# Substitutions in an antibody Fv against a DUF3850 domain-containing protein

The target, a DUF3850 domain-containing protein: MCTVHELKIGPMFFSEVLSGNKKAEFRINDREFKCGDFLMLREWEGEYTGNQFIVRITHILEVSNLVSDCSNWVMLSIEPINDQSASVKG

The starting Fv, numbered sequentially along each chain: VH: QVQLVQSGAEVKKPGASVKVSCKASGYTFTTYPINWVRQAPRQGLEWMGMIRLKSGTTRYAQKFKDRVTMTRDTSTSTVYMELSSLRSEDTAVYYCARYGTYKGISIPFGYWGQGTLVTVSS VL: DIVMTQTPLSLSVTPGQPASISCRSSESLNEELRALLLYWYLHKPGQPPQLLIYLASNRFSGVPDRFSGSGSGTDFTLKISRVEAEDVGVYYCMQQILILSTFGGGTKVEIK

Backbone model:
Amino acid sequence: MCTVHELKIGPMFFSEVLSGNKKAEFRINDREFKCGDFLMLREWEGEYTGNQFIVRITHILEVSNLVSDCSNWVMLSIEPINDQSASVKG
Amino acid sequence: QVQLVQSGAEVKKPGASVKVSCKASGYTFTTYPINWVRQAPRQGLEWMGMIRLKSGTTRYAQKFKDRVTMTRDTSTSTVYMELSSLRSEDTAVYYCARYGTYKGISIPFGYWGQGTLVTVSS
Amino acid sequence: DIVMTQTPLSLSVTPGQPASISCRSSESLNEELRALLLYWYLHKPGQPPQLLIYLASNRFSGVPDRFSGSGSGTDFTLKISRVEAEDVGVYYCMQQILILSTFGGGTKVEIK
């Protein structure tokens, strides 16, 4: 059963995920992330903006294998569900 | 608990404007945007737009953008929707709505106001 | 713009019988906006709309298990295994694409 994890994301990073430039999330693993799970990324700018985007976790790297003081950090490889990401224009 | 309480029913003539209020309670007012959705007898549910309550930034559906204005008063935790140049087809029940949360996931329109009937009679 | 097409426009159902409602999003929109989020709402007369199904197939809090949602891509279905008197109202599918919310045209369900 795949879990959906809600995460806040700033507008600059949200824009990069939406465009396809940002393909990874660096997070503390406080949610038991698993490959195949989804992230519901909600844009936050001191308030929720109303923009949100869902991506799939394809790979998880435990960062402690690379950096000694990052014992609960993971790098989540992500892919958007829509490869032709919607143009977000006002 | 989250509550959205709207102003009472209104009767308007064509060409007039209407301003519907939505008072929020039970949460930090500025955290979530407020959406407006109307239900017209022949057109069903239509999303009209949303307003971010901290910044005041708005986004309107294309159909309404020239006639709708959404504002808020953070001191009273109240959101307003004003629709101008009313026509008979604007007769509808107007709702304010907020995202809900369920099992850690945001849910569009999880909380609704009770609705405000606006009747435009010629 | 997003187009959500619901069929049928209305159903007249004998109590205890099943009902099925279809919702189709425009194909071109779906290809550009694969991260579409699909929801089903019931609007009963005199009440605000209430959420039944989120993320295409998940029942919201308090929704009876006679309601089920299915589908993917551009085609989605809401089923009621046994219609009861309390199920009367207009059912809407809705897709949320980023900030934009688009409702289907609605399906009125009545008891025969």

All structures and binding outcomes described here were computed rather than measured.

## Heavy-chain R52N/Y99L, light-chain N30H/E32H

This mutant was a far poorer predicted binder than the starting sequence. Heavy-chain Arg52 had formed salt bridges with target Glu45 and Glu47, which uncharged asparagine cannot do, and heavy-chain Tyr99 had rested against target Arg42. The mutant could not be placed reliably, so its contacts were unknown.

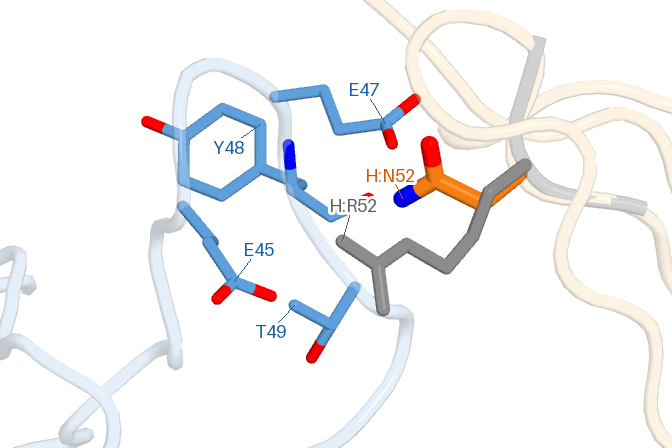
Heavy-chain R52N overlaid on the parent pose near target Glu45 and Glu47, with the old side chain gray, the new one orange and target residues blue. The close-ups each come from a single predicted structure, whose polar contacts are dashed; a bond that most other predictions lack is treated as absent in the text.

## Light-chain R34T/Q96T

The pair was predicted to be strongly deleterious and gave no dependable binding geometry. Light-chain Arg34 had made no lasting contact, whereas Gln96 had hydrogen-bonded to target Gln52. Threonine may have been too short to keep that bond.

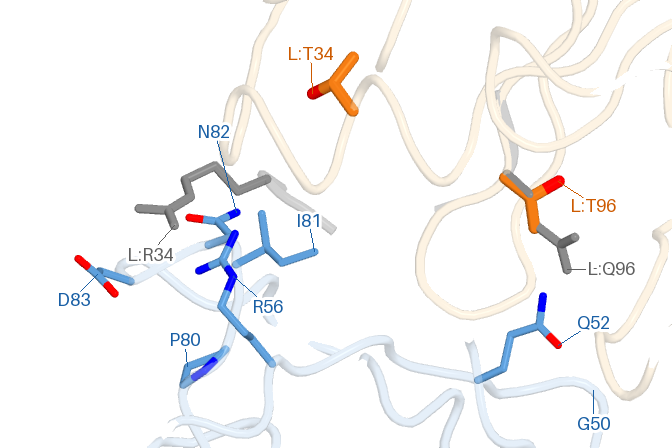
Light-chain R34T/Q96T overlaid on the parent pose, with target Gln52, Arg56 and Pro80 to Asp83.

## Heavy-chain Y32W/S106E, light-chain E32Y/R34L

Predicted binding was much poorer, and the mutant's orientation was uncertain. Heavy-chain Tyr32 had touched target Tyr48, while heavy-chain Ser106 had met target Arg42 and Gln52. Larger side chains may have crowded these sites, although no substitution was tested alone.

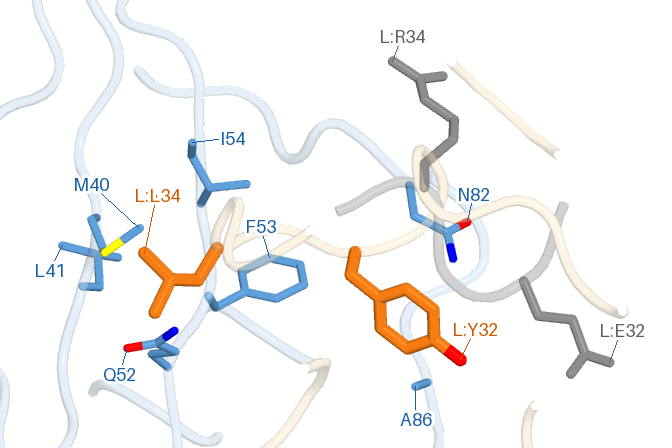
Light-chain E32Y/R34L superimposed on the parent pose, with target Phe53, Ile54, Asn82 and Ala86.

## Heavy-chain Y99E, light-chain L55S

These substitutions were predicted to be beneficial. Where tyrosine had only leaned on target Arg42, heavy-chain Glu99 formed a salt bridge, plausibly outweighing repulsion from nearby target Glu6. Light-chain Ser55 gave up leucine's contact with target Val4, and the Fv shifted. The mutant became the parent sequence.

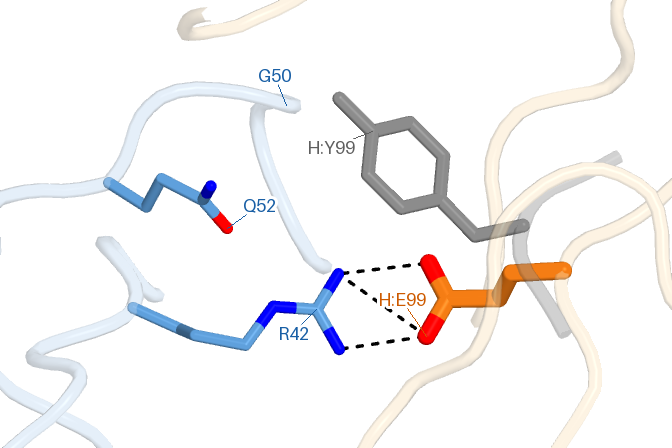
Heavy-chain Y99E with target Arg42, Gly50 and Gln52.

## Light-chain L33Q/S55L

The result was a better predicted binder. Light-chain Leu33 had touched target Ile54 and Gln84; glutamine lay against target Phe53 and Ile54 and hydrogen-bonded to the Ile54 backbone, which a leucine side chain cannot do. The restored light-chain Leu55 met target Met40. The Fv shifted again, and heavy-chain Glu99 no longer sat close to target Glu6. Both substitutions were kept.

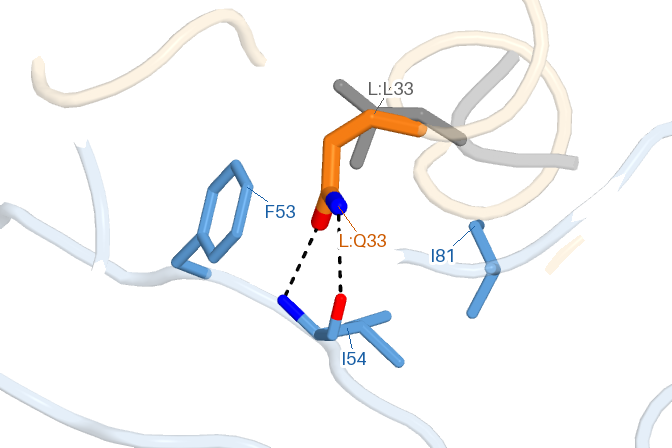
Light-chain L33Q with target Phe53, Ile54 and Ile81, the earlier binder overlaid on the new pose.

## Heavy-chain E99N/S106I

This pair was strongly deleterious in the prediction, and no reliable complex emerged. Asparagine removed the charge that paired heavy-chain Glu99 with target Arg42, and isoleucine removed the heavy-chain Ser106 hydroxyl that now bonded to target Glu6. Either loss could have contributed.

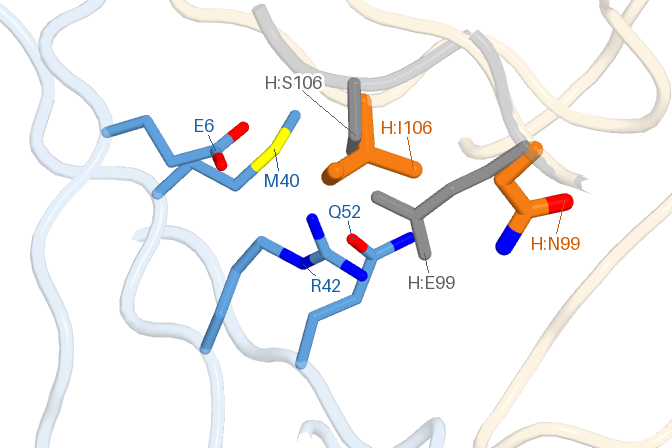
Heavy-chain E99N/S106I overlaid on the parent pose, with target Glu6, Met40, Arg42 and Gln52.

## Light-chain E31P/E32Y/S57V/I99W

Together, these four were predicted to be beneficial. Light-chain Glu32 had sat near target Asp83, so tyrosine, which rested on target Pro80, may have relieved charge repulsion. Light-chain Val57 gained contact with target Ser87, while light-chain Pro31 only grazed the target. Light-chain Trp99 exchanged isoleucine's packing against target Gly50 and Asn51 for a backbone hydrogen bond to Asn51. All four entered the parent sequence, their separate contributions unresolved.

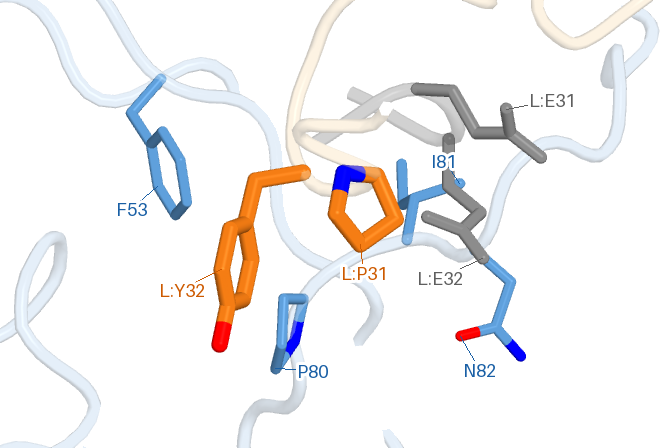
Light-chain E31P/E32Y with target Phe53 and Pro80 to Asn82, the earlier binder overlaid on the new pose.

## Heavy-chain Y32L, light-chain Y32N/L98Q/W99Y

The mutant was a much poorer predicted binder than its parent. Light-chain Leu98 had nestled against target Phe14, Leu18 and Asn51, whereas polar glutamine only brushed target Gly50 and Asn51. Light-chain Asn32 touched target Phe53 instead of Pro80. Lost nonpolar packing was a likely contributor.

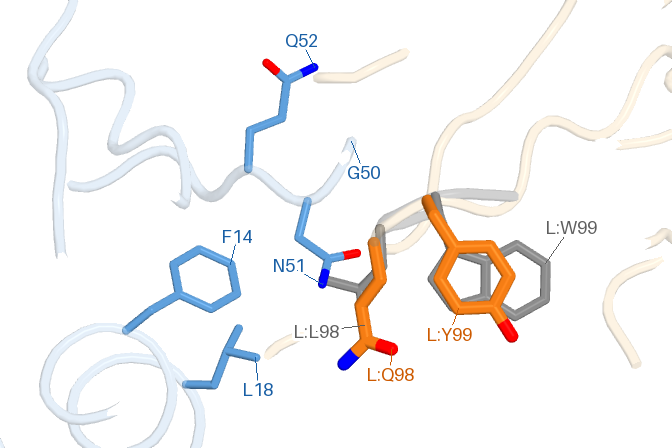
Light-chain L98Q/W99Y with target Phe14, Leu18, Gly50 and Asn51.

## Heavy-chain K54G, light-chain L55G

Introducing two glycines was predicted to be highly deleterious. Heavy-chain Gly54 kept the backbone hydrogen bond to target Glu47 but lost lysine's packing against target Gly46 and Glu47. Light-chain Gly55 lost leucine's contacts with target Met40, Ile54 and Val88. Added loop flexibility may also have carried a cost.

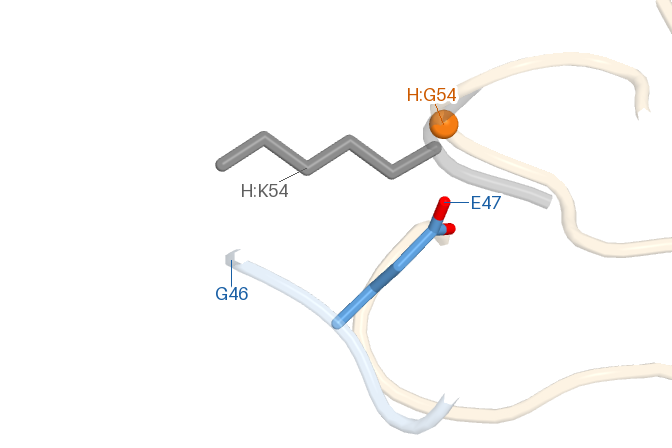
Heavy-chain K54G with target Gly46 and Glu47.

## Heavy-chain R52N/L53A, light-chain A35S/L98N

A far poorer predicted binder resulted, with no trustworthy placement. The substitutions removed both the heavy-chain Arg52 charge facing target Glu45 and Glu47 and the light-chain leucine facing target Phe14 and Leu18. Those losses probably mattered more than the change at light-chain Ala35, which had no stable contact.

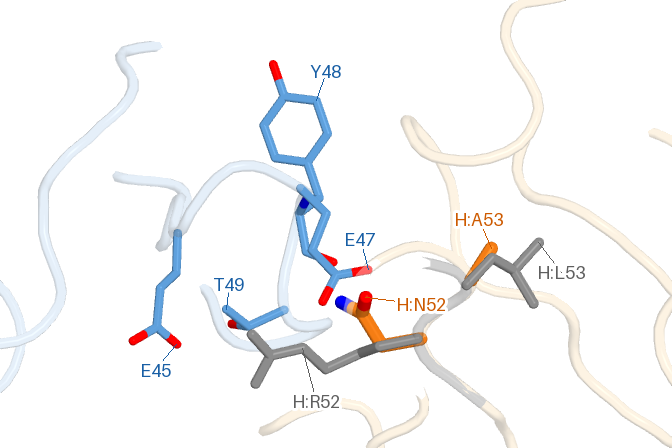
Heavy-chain R52N/L53A superimposed on the parent pose, with target Glu45, Glu47, Tyr48 and Thr49.

## Heavy-chain I105V, light-chain Y32E/A35S/L98N

This combination was predicted to be strongly deleterious. Heavy-chain Val105, one carbon smaller than isoleucine, still reached target Val4 but not Met40. Light-chain Asn98 made a backbone hydrogen bond to target Gln52 but left target Phe14 and Leu18, and light-chain Glu32 lost the packing on target Pro80. New hydrogen bonds in the shifted complex apparently did not compensate.

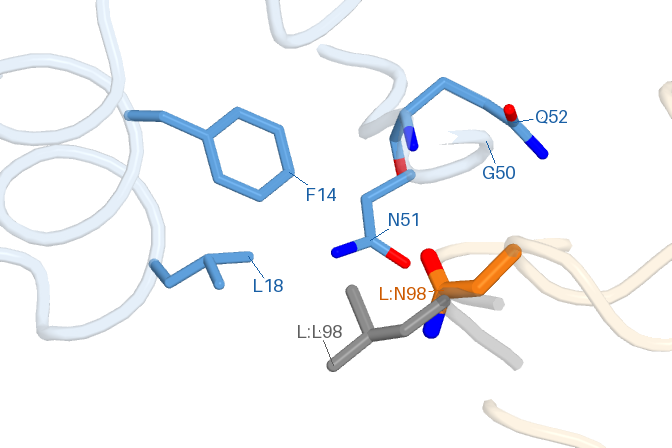
Light-chain L98N with target Phe14, Leu18, Asn51 and Gln52.

## Heavy-chain R52Y, light-chain L36F

With two new aromatic rings, the Fv was a much poorer predicted binder. Heavy-chain Tyr52 hydrogen-bonded to the backbone of target Thr49 but forfeited both of arginine's salt bridges, and heavy-chain Thr31 and Pro33 lost their packing against target Tyr48. Light-chain Phe36 kept target Ile81 and Ala86 but traded hydrophobic Ile54 for Asp83.

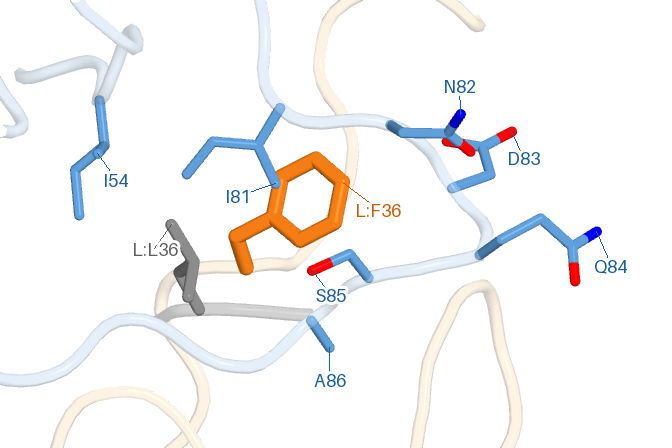
Light-chain L36F with target Ile54, Ile81, Asp83 and Ala86.

## Heavy-chain T31I/M50T, light-chain Y32F/N58M

The predicted effect was severely deleterious. Heavy-chain Ile31 preserved threonine's contacts, but light-chain Phe32 moved from target Pro80 to Phe53, and light-chain Met58 lost asparagine's hydrogen bond to the target Val88 backbone. Heavy-chain Arg52, though unchanged, lost both salt bridges, possibly an indirect effect of nearby M50T.

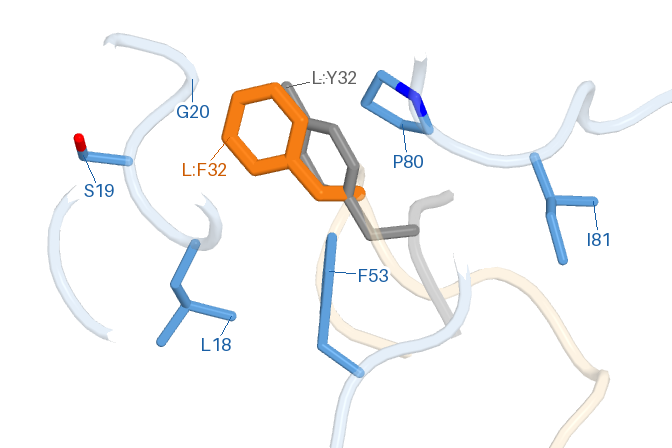
Light-chain Y32F with target Leu18, Phe53, Pro80 and Ile81.

## Heavy-chain Y32W, light-chain P31V/L36F/W99L

This mutant was also a far poorer predicted binder. Heavy-chain Trp32 still touched target Tyr48, and light-chain Leu99 added packing against target Gly50 and Asn51. Light-chain Phe36 reached target Val88 but lost Ile54 and Ala86, suggesting that leucine's shape fitted better. The contacts only partly explained so large a decline.

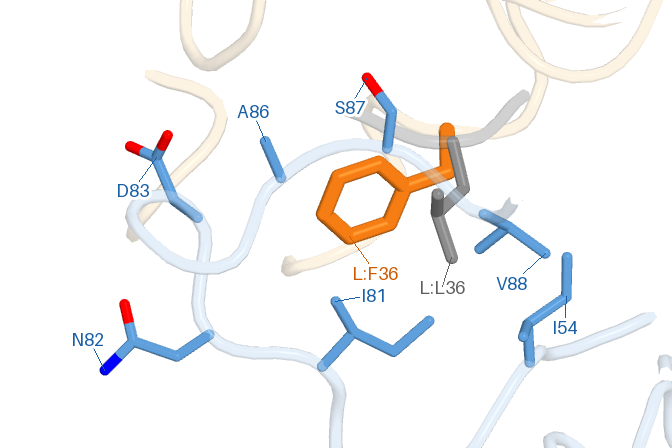
Light-chain L36F with target Ile54, Ile81, Ala86 and Val88.

## Heavy-chain R52N/L53A, light-chain Y32E/L98N

These substitutions were computed to be highly deleterious, leaving the binding mode unresolved. They removed the side chains that had engaged target Glu45 and Glu47, Pro80, and Phe14 and Leu18, presumably weakening several parts of the interface at once.

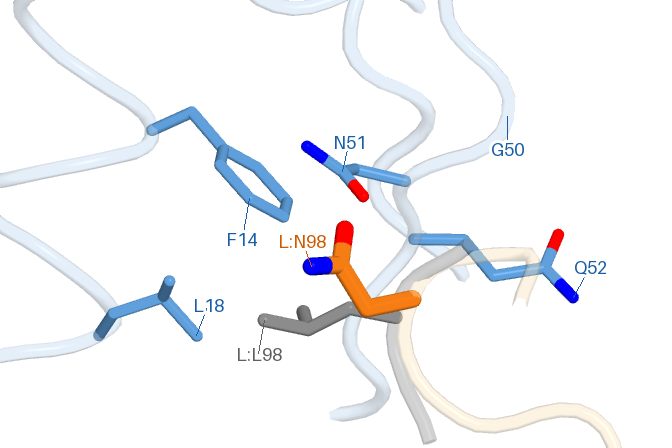
Light-chain L98N overlaid on the parent pose, with target Phe14, Leu18 and Asn51.

## Heavy-chain R52G/I105V, light-chain Y32E/Q33L

The mutant was a poorer predicted binder. Heavy-chain Gly52 lost the salt bridges, and heavy-chain Val105 fell short of target Met40. Light-chain Glu32 only skimmed the target, and light-chain Leu33 lost the hydrogen bond to target Ile54. The contacts did not clearly explain why the penalty was smaller than in other mutants lacking heavy-chain Arg52.

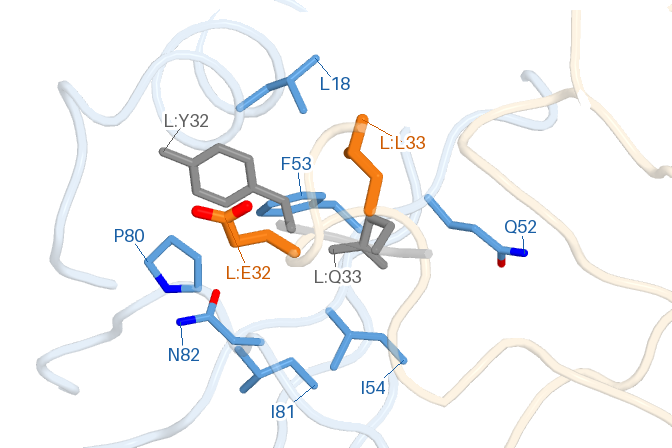
Light-chain Y32E/Q33L with target Phe53, Ile54, Pro80 and Ile81.

## Heavy-chain Y99E with light-chain E31P/E32Y/L33Q/S57V/I99W

The best design carried these six substitutions and was a far better predicted binder than the start, with a confidently modelled interface.

Its sequence: VH: QVQLVQSGAEVKKPGASVKVSCKASGYTFTTYPINWVRQAPRQGLEWMGMIRLKSGTTRYAQKFKDRVTMTRDTSTSTVYMELSSLRSEDTAVYYCAREGTYKGISIPFGYWGQGTLVTVSS VL: DIVMTQTPLSLSVTPGQPASISCRSSESLNPYQRALLLYWYLHKPGQPPQLLIYLAVNRFSGVPDRFSGSGSGTDFTLKISRVEAEDVGVYYCMQQILWLSTFGGGTKVEIK

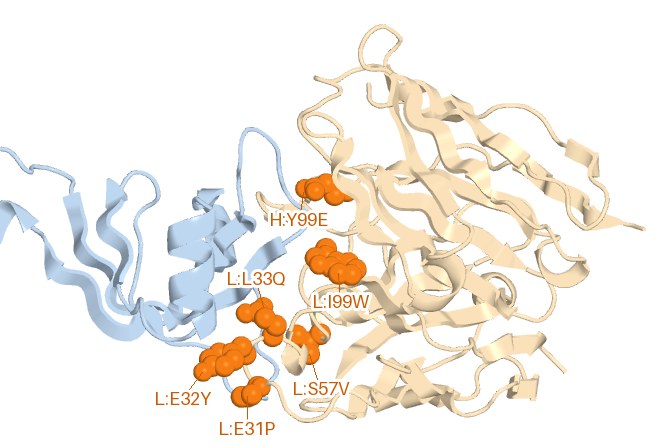
The whole complex, with the target pale blue, the Fv pale orange and side chains that differ from the start as orange spheres.

On the heavy chain, the predictions favored complementary charges: arginine at 52 for target Glu45 and Glu47, and glutamate at 99 for target Arg42. They also favored isoleucine at 105, spanning target Val4 and Met40, and a small polar serine at 106. Heavy-chain residues 31 to 33 lay against target Tyr48, while 53 to 55 hydrogen-bonded to target Glu47.

On the light chain, they favored leucines at 36, 55 and 98, facing target Ile54 and Ile81, Met40 and Val88, and Phe14 and Leu18, respectively. Tyrosine at 32 covered target Pro80, and amide side chains at 33, 58 and 96 supplied hydrogen bonds.

The predictions disfavored mutants that removed either heavy-chain charge, returned an acid to light-chain position 32, or gave the light chain phenylalanine at 36, glycine at 55 or a polar residue at 98. Because every mutant combined substitutions, these preferences at single positions remained inferences.